The target is a DUF357 domain-containing protein from Methanoplanus, possibly a single domain of it, and the starting design is a 63-residue minibinder.

Target sequence: MNPDSLGNFLEEKIISSRVAAVKGSYAERTALECKNMAESYLCDGRTFSRSGDDVNAAASFTYALGWLDAGRFIGFIEVDEKYFNESGDEIFITPGLDEHLNEKTGRYERMLTSALDSVKSGPDAESPMYKASEEIIRKAEYHLNSGEGFLNRNMTVNALAEYSYGYGWLDCGVRAGIIIILKNRGLFTV

Starting design: MRRPKTAKDFRRERARVLKELLEEGNEEELENAREAPGSRGLTKEDFADYDDLTEEDIERFLR

Structure prediction before any mutation:
């Protein structure tokens, strides 16, 4: 698997995605913003790839995938629920990027860790949306842990992809209004 | 009205956040914001409306 295949997977999900919200509603606006983010990061990732930066390309594509899948989970986007790497296959990039890859991956691990420490569930504990907000946080935590597992196996690109994907879930939860930022607001795309 | 934000809207907001954090002097939060996914893809043109930023400030935001 390589960044081009991640970009193609993202593009297919964007094309097949549908707004699953009442026209004129807040949920429709949020769904459209989610699709705008995914489209922007598809374009950015392809620009990075064309300039020889497969590291930022992989991060951009998987971050966008996190937004889309979180939007599906919350319920305002209809899109196939397939994960981009269900088999855990190694992701390969252009040779010569090891220093950049290692620096970026370590940074994203620390940033996702800090982001998770900087948020809480927004809905009241008795609200139906409370469980959804907890699942958003749990999903981001799961992919932080999954990325650590890949890193321990020297699959550093896979680790970066996991961190970026989990980050997308968390940012989408914030945009959807069910995750509250307590500190470090610069970490979040809002 | 609450129209959906475009990619240009998000980039404009990101540039504003970086400028505000620089002015506040919160170095840790500025570094976090500069490294965040939302700051990838920024260019010098995203800062063009801020006359009071030096070239050095902008280069710092863009690495």
């Amino acid at each position: 698997m390589n960044p081009d295949s991640l970009g193609n997977f993202l593009e297919e999900k964007i094309i097949s995605s549908r707004v699953a919200a009442v026209k004129g509603s807040y949920a429709e606006r949020t769904a459209l913003e989610c699709k705008n983010m995914a489209e922007s990061y598809l374009c950015d990732g392809r620009t990075f790839s064309r300039s020889g930066d497969d590291v930022n390309a992989a991060a951009s594509f998987t971050y966008a995938l996190g937004w889309l899948d979180a939007g599906r989970f919350i319920g305002f986007i209809e899109v196939d629920e397939k994960y981009f790497n269900e088999s855990g296959d190694e992701i390969f990039i252009t040779p010569g990027l090891d220093e950049h890859l290692n620096e970026k991956t370590g940074r994203y691990e620390r940033m996702l860790t800090s982001a998770l420490d900087s948020v809480k569930s927004g809905p009241d504990a008795e609200s139906p949306m409370y469980k959804a907000s907890e699942e958003i946080i749990r999903k981001a935590e799961y992919h932080l842990n999954s990325g650590e597992g890949f890193l321990n196996r020297n699959m550093t690109v896979n680790a970066l992809a996991e961190y970026s994907y989990g980050y997308g879930w968390l940012d989408c939860g914030v945009r959807a209004g069910i995750i509250i930022i307590l500190k470090n607001r610069g970490l979040f795309t809002v | 009205m609450r129209r959906p934000k475009t990619a240009k809207d998000f980039r404009r907001e990101r540039a504003r956040v970086l400028k505000e954090l620089l002015e506040e002097g919160n170095e840790e939060e500025l570094e976090n914001a500069r490294e965040a996914p939302g700051s990838r893809g920024l260019t010098k043109e995203d800062f063009a409306d801020y006359d009071d930023l030096t070239e050095e400030d902008i280069e710092r935001f863009l690495r």

All structures and binding effects here are model predictions, untested by experiment.

The binder's N-terminal loop lies along target R29, L32, E33 and N36. From helix 1, binder F10 rests against target E33, M37 and R175, while binder R14 reaches the target's C-terminal backbone. Helix 2 runs past target N184 to L187, R107 and M111, and the following loop sets binder P37 among target Y63, Y108 and Y167. Each variant is built on, and compared with, the working design, the best so far.

## Variant 1: N32L

Binder N32, in helix 2, rests against target L187. Following N32L, the complex is predicted to be about equally stable. Leucine keeps that contact, and binder E24 gains a salt bridge to target R185, but the added hydrophobicity seems to offer little. N32 stays.

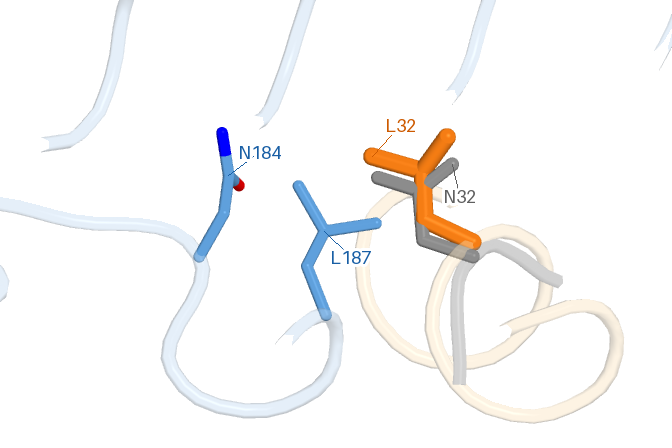
N32L beside target N184 and L187, with the old side chain gray, the new one orange and target residues blue. Throughout, dashed lines are the polar contacts of just the one model drawn; some don't hold up in repeat predictions, and the text doesn't count them.

## Variant 2: R40L

Binder loop residue R40 touches target F48 and lies near the similarly charged target K104. Carrying R40L, the binder is improved in predicted binding. L40 settles against target Y41, to which the backbone of binder G38 now hydrogen-bonds. Leucine probably suits this aromatic patch while removing a repulsion. R40L enters the working design.

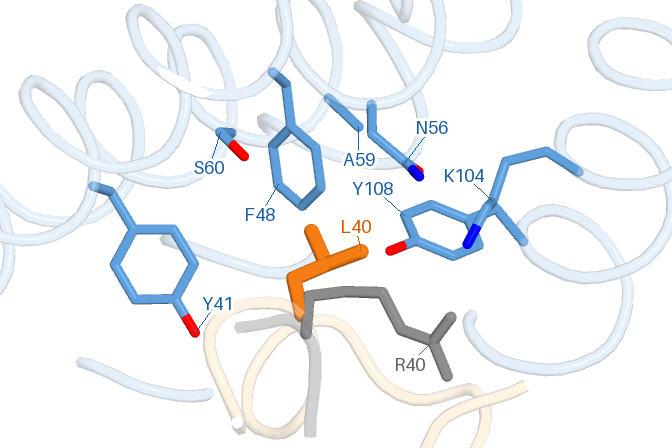
R40L with target Y41, F48 and K104.

## Variant 3: V17L

Binder V17, in helix 1, only grazes target R185 and G186. It would seem that V17L leaves predicted affinity higher. Leucine's own contacts remain marginal, but binder K5 gains a hydrogen bond to the backbone of target V190, and binder F10 meets target T189. The longer side chain may seat helix 1 better against the target's tail. V17L is carried forward.

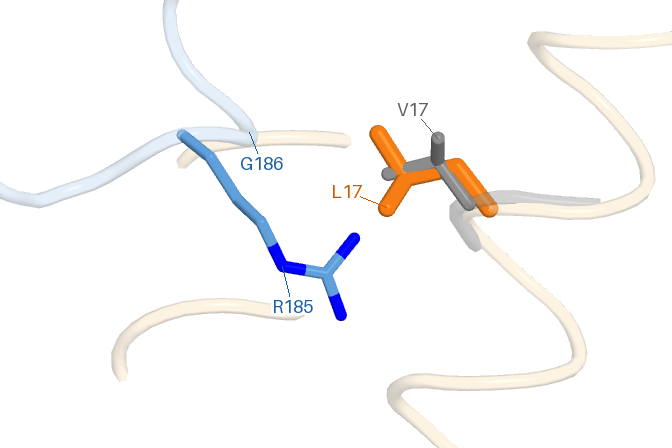
V17L with target R185 and G186.

## Variant 4: R14M

Binder R14, in helix 1, hydrogen-bonds to the backbone of target G186 and F188. The model reports greatly impaired binding for R14M. Methionine finds no lasting contact, and the bond from binder K5 to target V190 and a salt bridge from binder R11 to target D44 disappear. Arginine's hydrogen-bond donors likely anchor the target's tail, so R14 is retained.

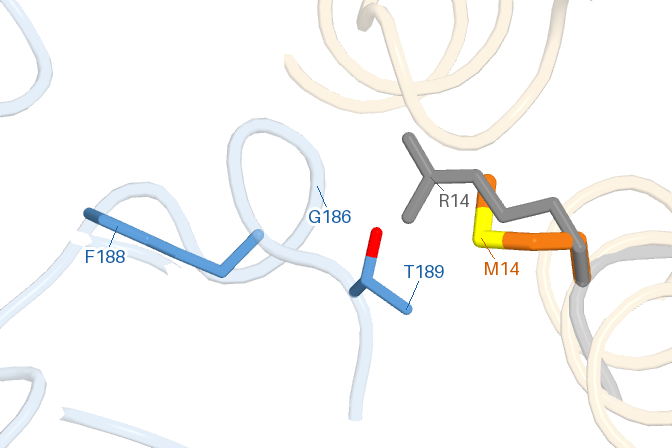
R14M with target G186, F188 and T189.

## Variant 5: N32L

N32L is now added to R40L and V17L, with binder N32 still against target L187. Relative to the working design, it keeps predicted affinity near baseline. Leucine also reaches target N184, but binder R11 loses its salt bridge to target D44, and these changes may cancel. The mutation is not adopted.

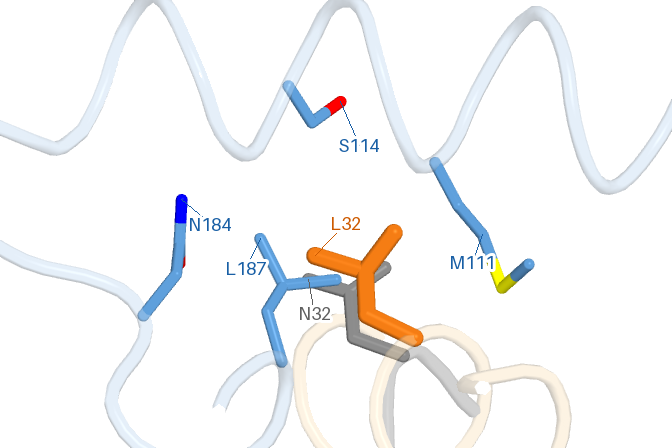
N32L with target M111, N184 and L187.

## Variant 6: E29N

Binder E29, in helix 2, lies against target N184 and hydrogen-bonds to the backbone of the target's tail. With E29N in place, the binder is expected to underperform the working design. Asparagine merely brushes target N184 and G186, and binder K5 and F10 lose their hold on the tail. The shorter side chain probably lacks the reach. E29 stays.

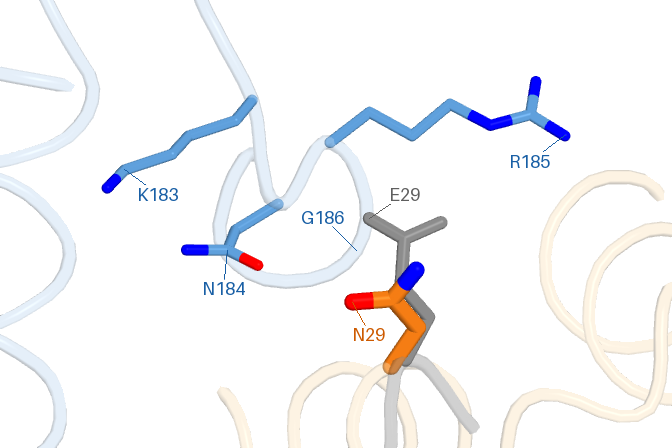
E29N with target N184, R185 and G186.

## Variant 7: G41W

Binder G41, in the loop after helix 2, makes only glancing contact with target Y41 and D44. Following G41W, the modelled complex is much less stable. Tryptophan presses against target M37, S40 and Y41, but binder G38 loses its bond to target Y41, and binder L40 leaves target A59. The bulk, or the loss of glycine's flexibility, probably displaces the loop. G41 is kept.

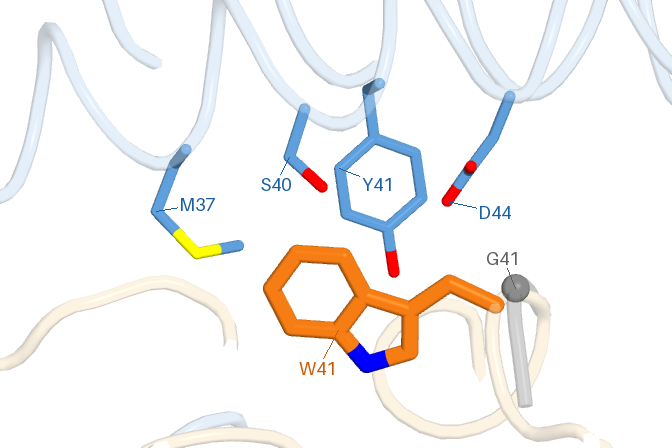
G41W with target M37, S40, Y41 and D44.

## Variant 8: L21I

Binder L21, in helix 1, lightly touches target R185. Carrying L21I, the binder is impaired in predicted binding. Isoleucine remains peripheral, while binder E29 slips from target N184 and binder L40 from target A59. Branching close to the backbone may disturb how the binder's helices fit together. L21 remains.

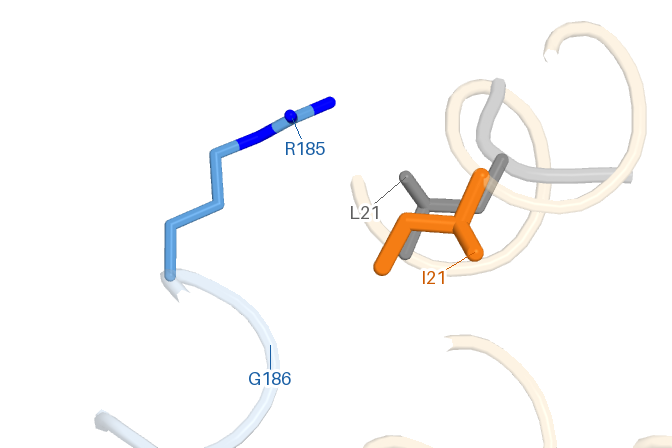
L21I with target R185 and G186.

## Variant 9: K5R

Binder K5, in the N-terminal loop, bonds through its backbone to target E33 and N36, lies near target R175 and bonds to the backbone of target V190. K5R seems to leave computed affinity about where it was. Arginine preserves these bonds and adds a salt bridge to target E33, perhaps offset by a new approach to the positive target R29. K5 stays.

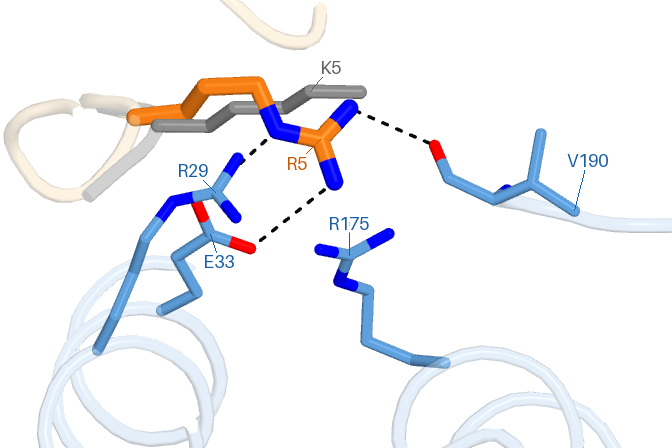
K5R with target R29, E33, R175 and V190.

## Variant 10: L17G

Binder L17 sits at the edge of target R185 and G186. For L17G, the model gives severely impaired binding. Glycine makes no persistent contact, and the links from binder K5 to target V190 and binder R11 to target D44 vanish. Together with V17L, this suggests that a sizeable, helix-favoring side chain supports helix 1 here. L17 is retained.

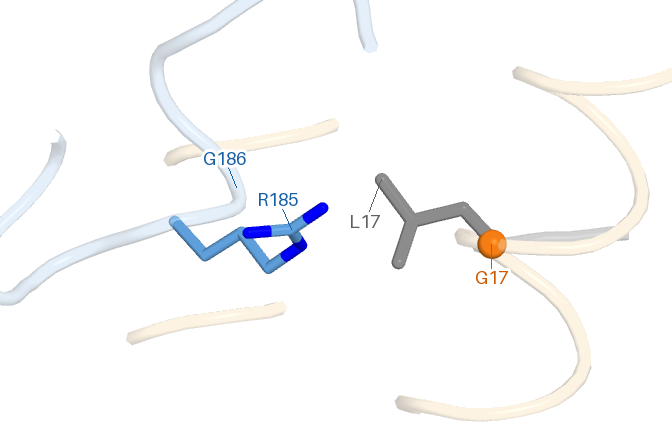
L17G with target R185 and G186.

## Variant 11: A7N

Binder A7, early in helix 1, skims target N36 and S40. Against the working design, A7N lowers predicted affinity. Asparagine hydrogen-bonds to target S40, yet binder K5 and F10 lose their contacts with target V190 and T189, respectively. A larger residue may nudge the helix out of position, so A7 stays.

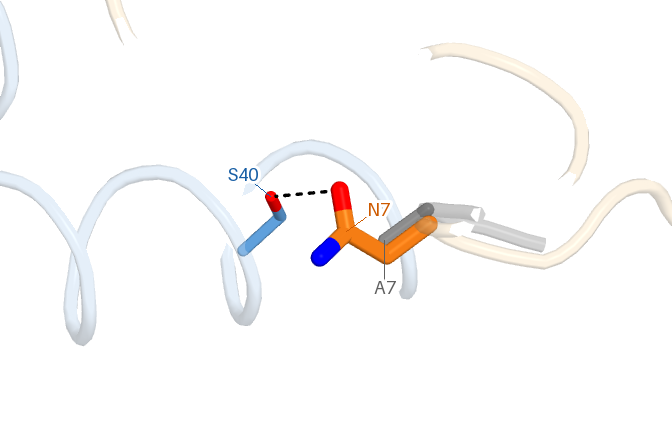
A7N with target S40.

## Variant 12: E20D

Binder E20, in helix 1, has only a faint contact with target R185. With E20D in place, the modelled binding roughly matches that of the working design. Aspartate keeps the charge but no longer reaches the target, suggesting that the contact contributes little. The mutation is set aside.

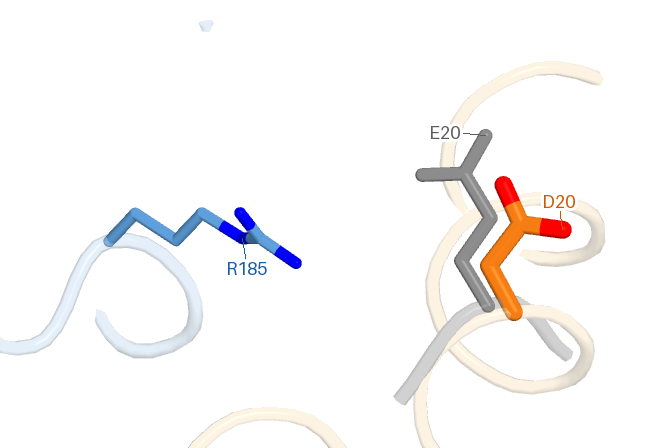
E20D with target R185.

## Variant 13: R60Y

Binder R60, in helix 4, has no lasting contact with the target. Following R60Y, the complex is predicted to be more stable. Tyrosine has none either, but binder E35 gains a salt bridge to target R110, while also nearing the acidic target E103, and the backbone of binder R63 bonds to target R107. The effect appears indirect, and its mechanism is unclear. R60Y joins the working design.

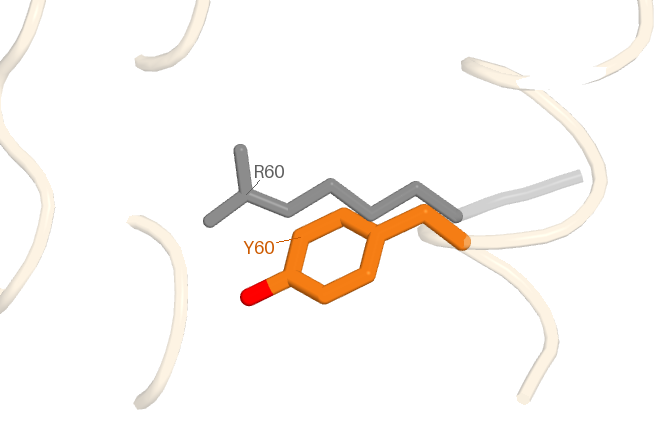
R60Y, with no target residue close enough to draw.

## Variant 14: A7I

A7I places a branched hydrophobic residue where binder A7 skims target N36 and S40. Carrying it, the binder is weakened in predicted binding. Isoleucine contacts target S40, but binder E29 and N32 lose hydrogen bonds to target N184, and binder E35 trades its salt bridge with target R110 for one with R107. As with asparagine, size is the likely problem. A7 is kept.

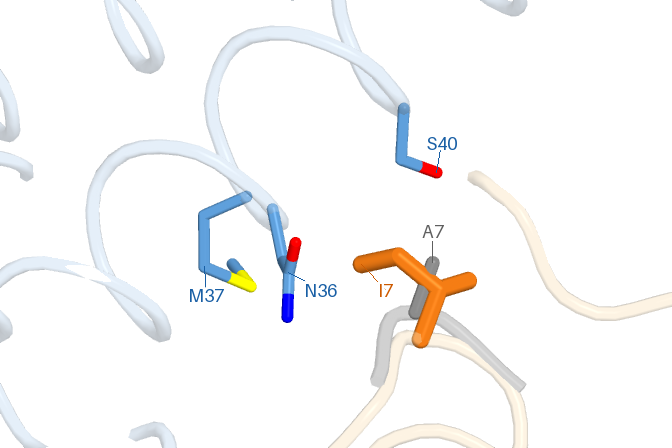
A7I with target N36, M37 and S40.

## Variant 15: R34W

Binder R34, in helix 2, lies near the positively charged target R107. It would seem that R34W leaves predicted affinity far lower. Tryptophan removes the like-charge pairing but finds no stable contact, and binder K5 and E29 lose bonds to the target's tail. Local contacts do not explain the penalty; arginine may support the binder's own fold. R34 stays.

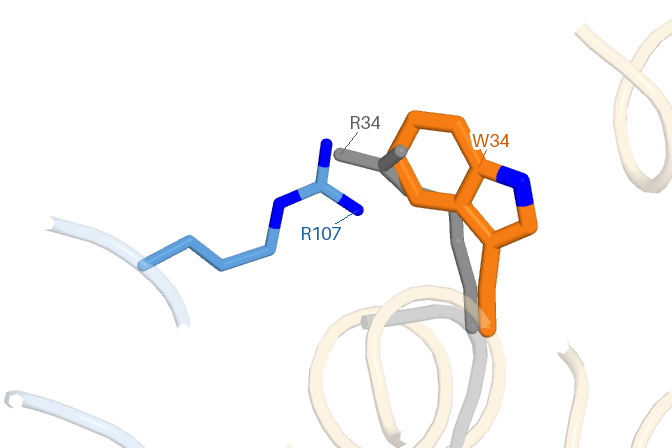
R34W with target R107.

## Variant 16: R14F

R14F puts an aromatic ring where binder R14 bonds to the backbone of target G186 and F188. The model returns greatly impaired binding. Phenylalanine rests against target T189, which binder F10 no longer touches, and cannot make arginine's hydrogen bonds. As with methionine, hydrophobic bulk appears a poor substitute. R14 remains.

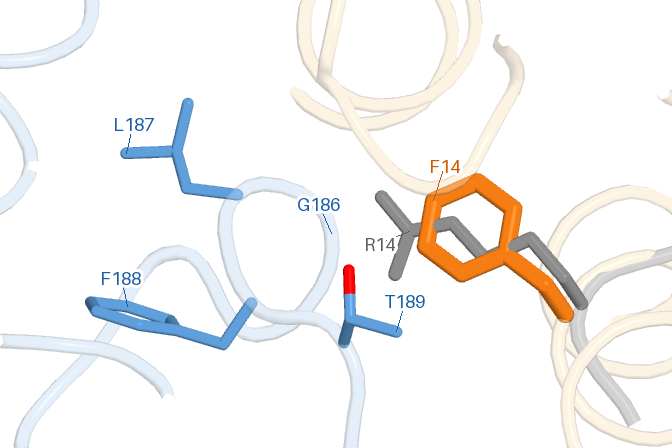
R14F with target G186, F188 and T189.

## Variant 17: N32L

N32L is tested on the design containing R60Y, where binder N32 hydrogen-bonds to target N184 and touches target G186 and L187. From this baseline, it lowers predicted affinity. Leucine contacts target M111, N184 and L187, but the hydrogen bond goes, along with binder E29's bond to target N184 and binder E35's bridge to target R110. The earlier neutral results probably reflect backgrounds in which asparagine had no such bond to lose. N32 is kept.

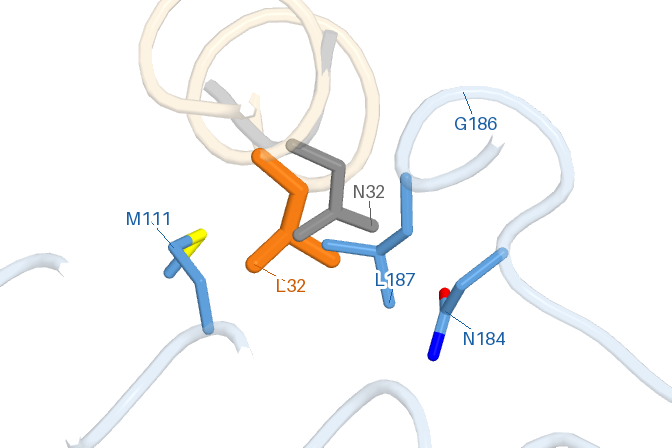
N32L with target M111, N184, G186 and L187.

## Variant 18: A33S

Binder A33, in helix 2, sits against target G186. With A33S in place, the binder is predicted to underperform the working design. Serine bonds to the backbone of target G186, but binder E29 and N32 lose their bonds to target N184, and binder E35 its bridge to target R110. The hydroxyl may shift this close-fitting helix. A33 stays.

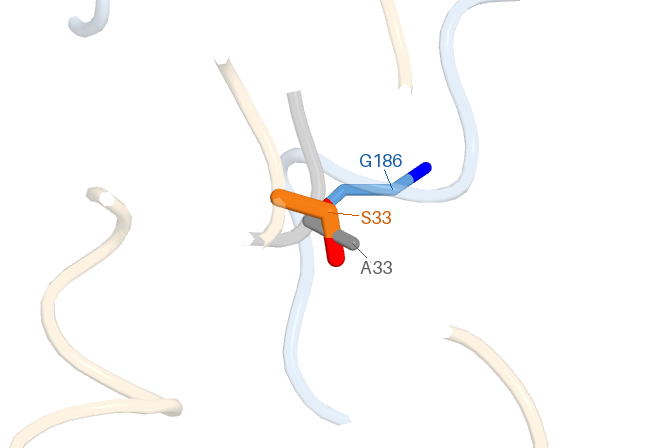
A33S with target G186.

## Final design

The best design combines R40L, V17L and R60Y. It is predicted to bind far better than the start, and its interface is modelled with confidence.

Final sequence: MRRPKTAKDFRRERARLLKELLEEGNEEELENAREAPGSLGLTKEDFADYDDLTEEDIEYFLR

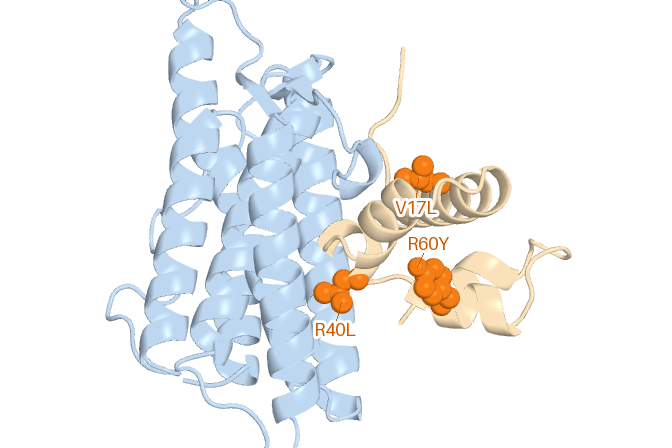
The whole final complex, with the target pale blue, the binder pale orange and side chains that differ from the start as orange spheres.

The predictions favor a binder that holds the target's C-terminal loop, N184 to V190, through hydrogen bonds. This calls for arginine at binder position 14, glutamate at 29, asparagine at 32 and lysine or arginine at 5. They also favor leucine over arginine at binder position 40, where it ends up against target Y41, F48, N56, A59 and S60. Binder F10, E35 and P37 make further central contacts, although none was varied.

At the margins, the model prefers binder leucines at 17 and 21, arginine at 34 and tyrosine at 60, apparently for indirect reasons. It disfavors hydrophobic replacements for binder R14 and the larger residues tried at binder A7, A33 and G41, where new local contacts come with the loss of others across the interface.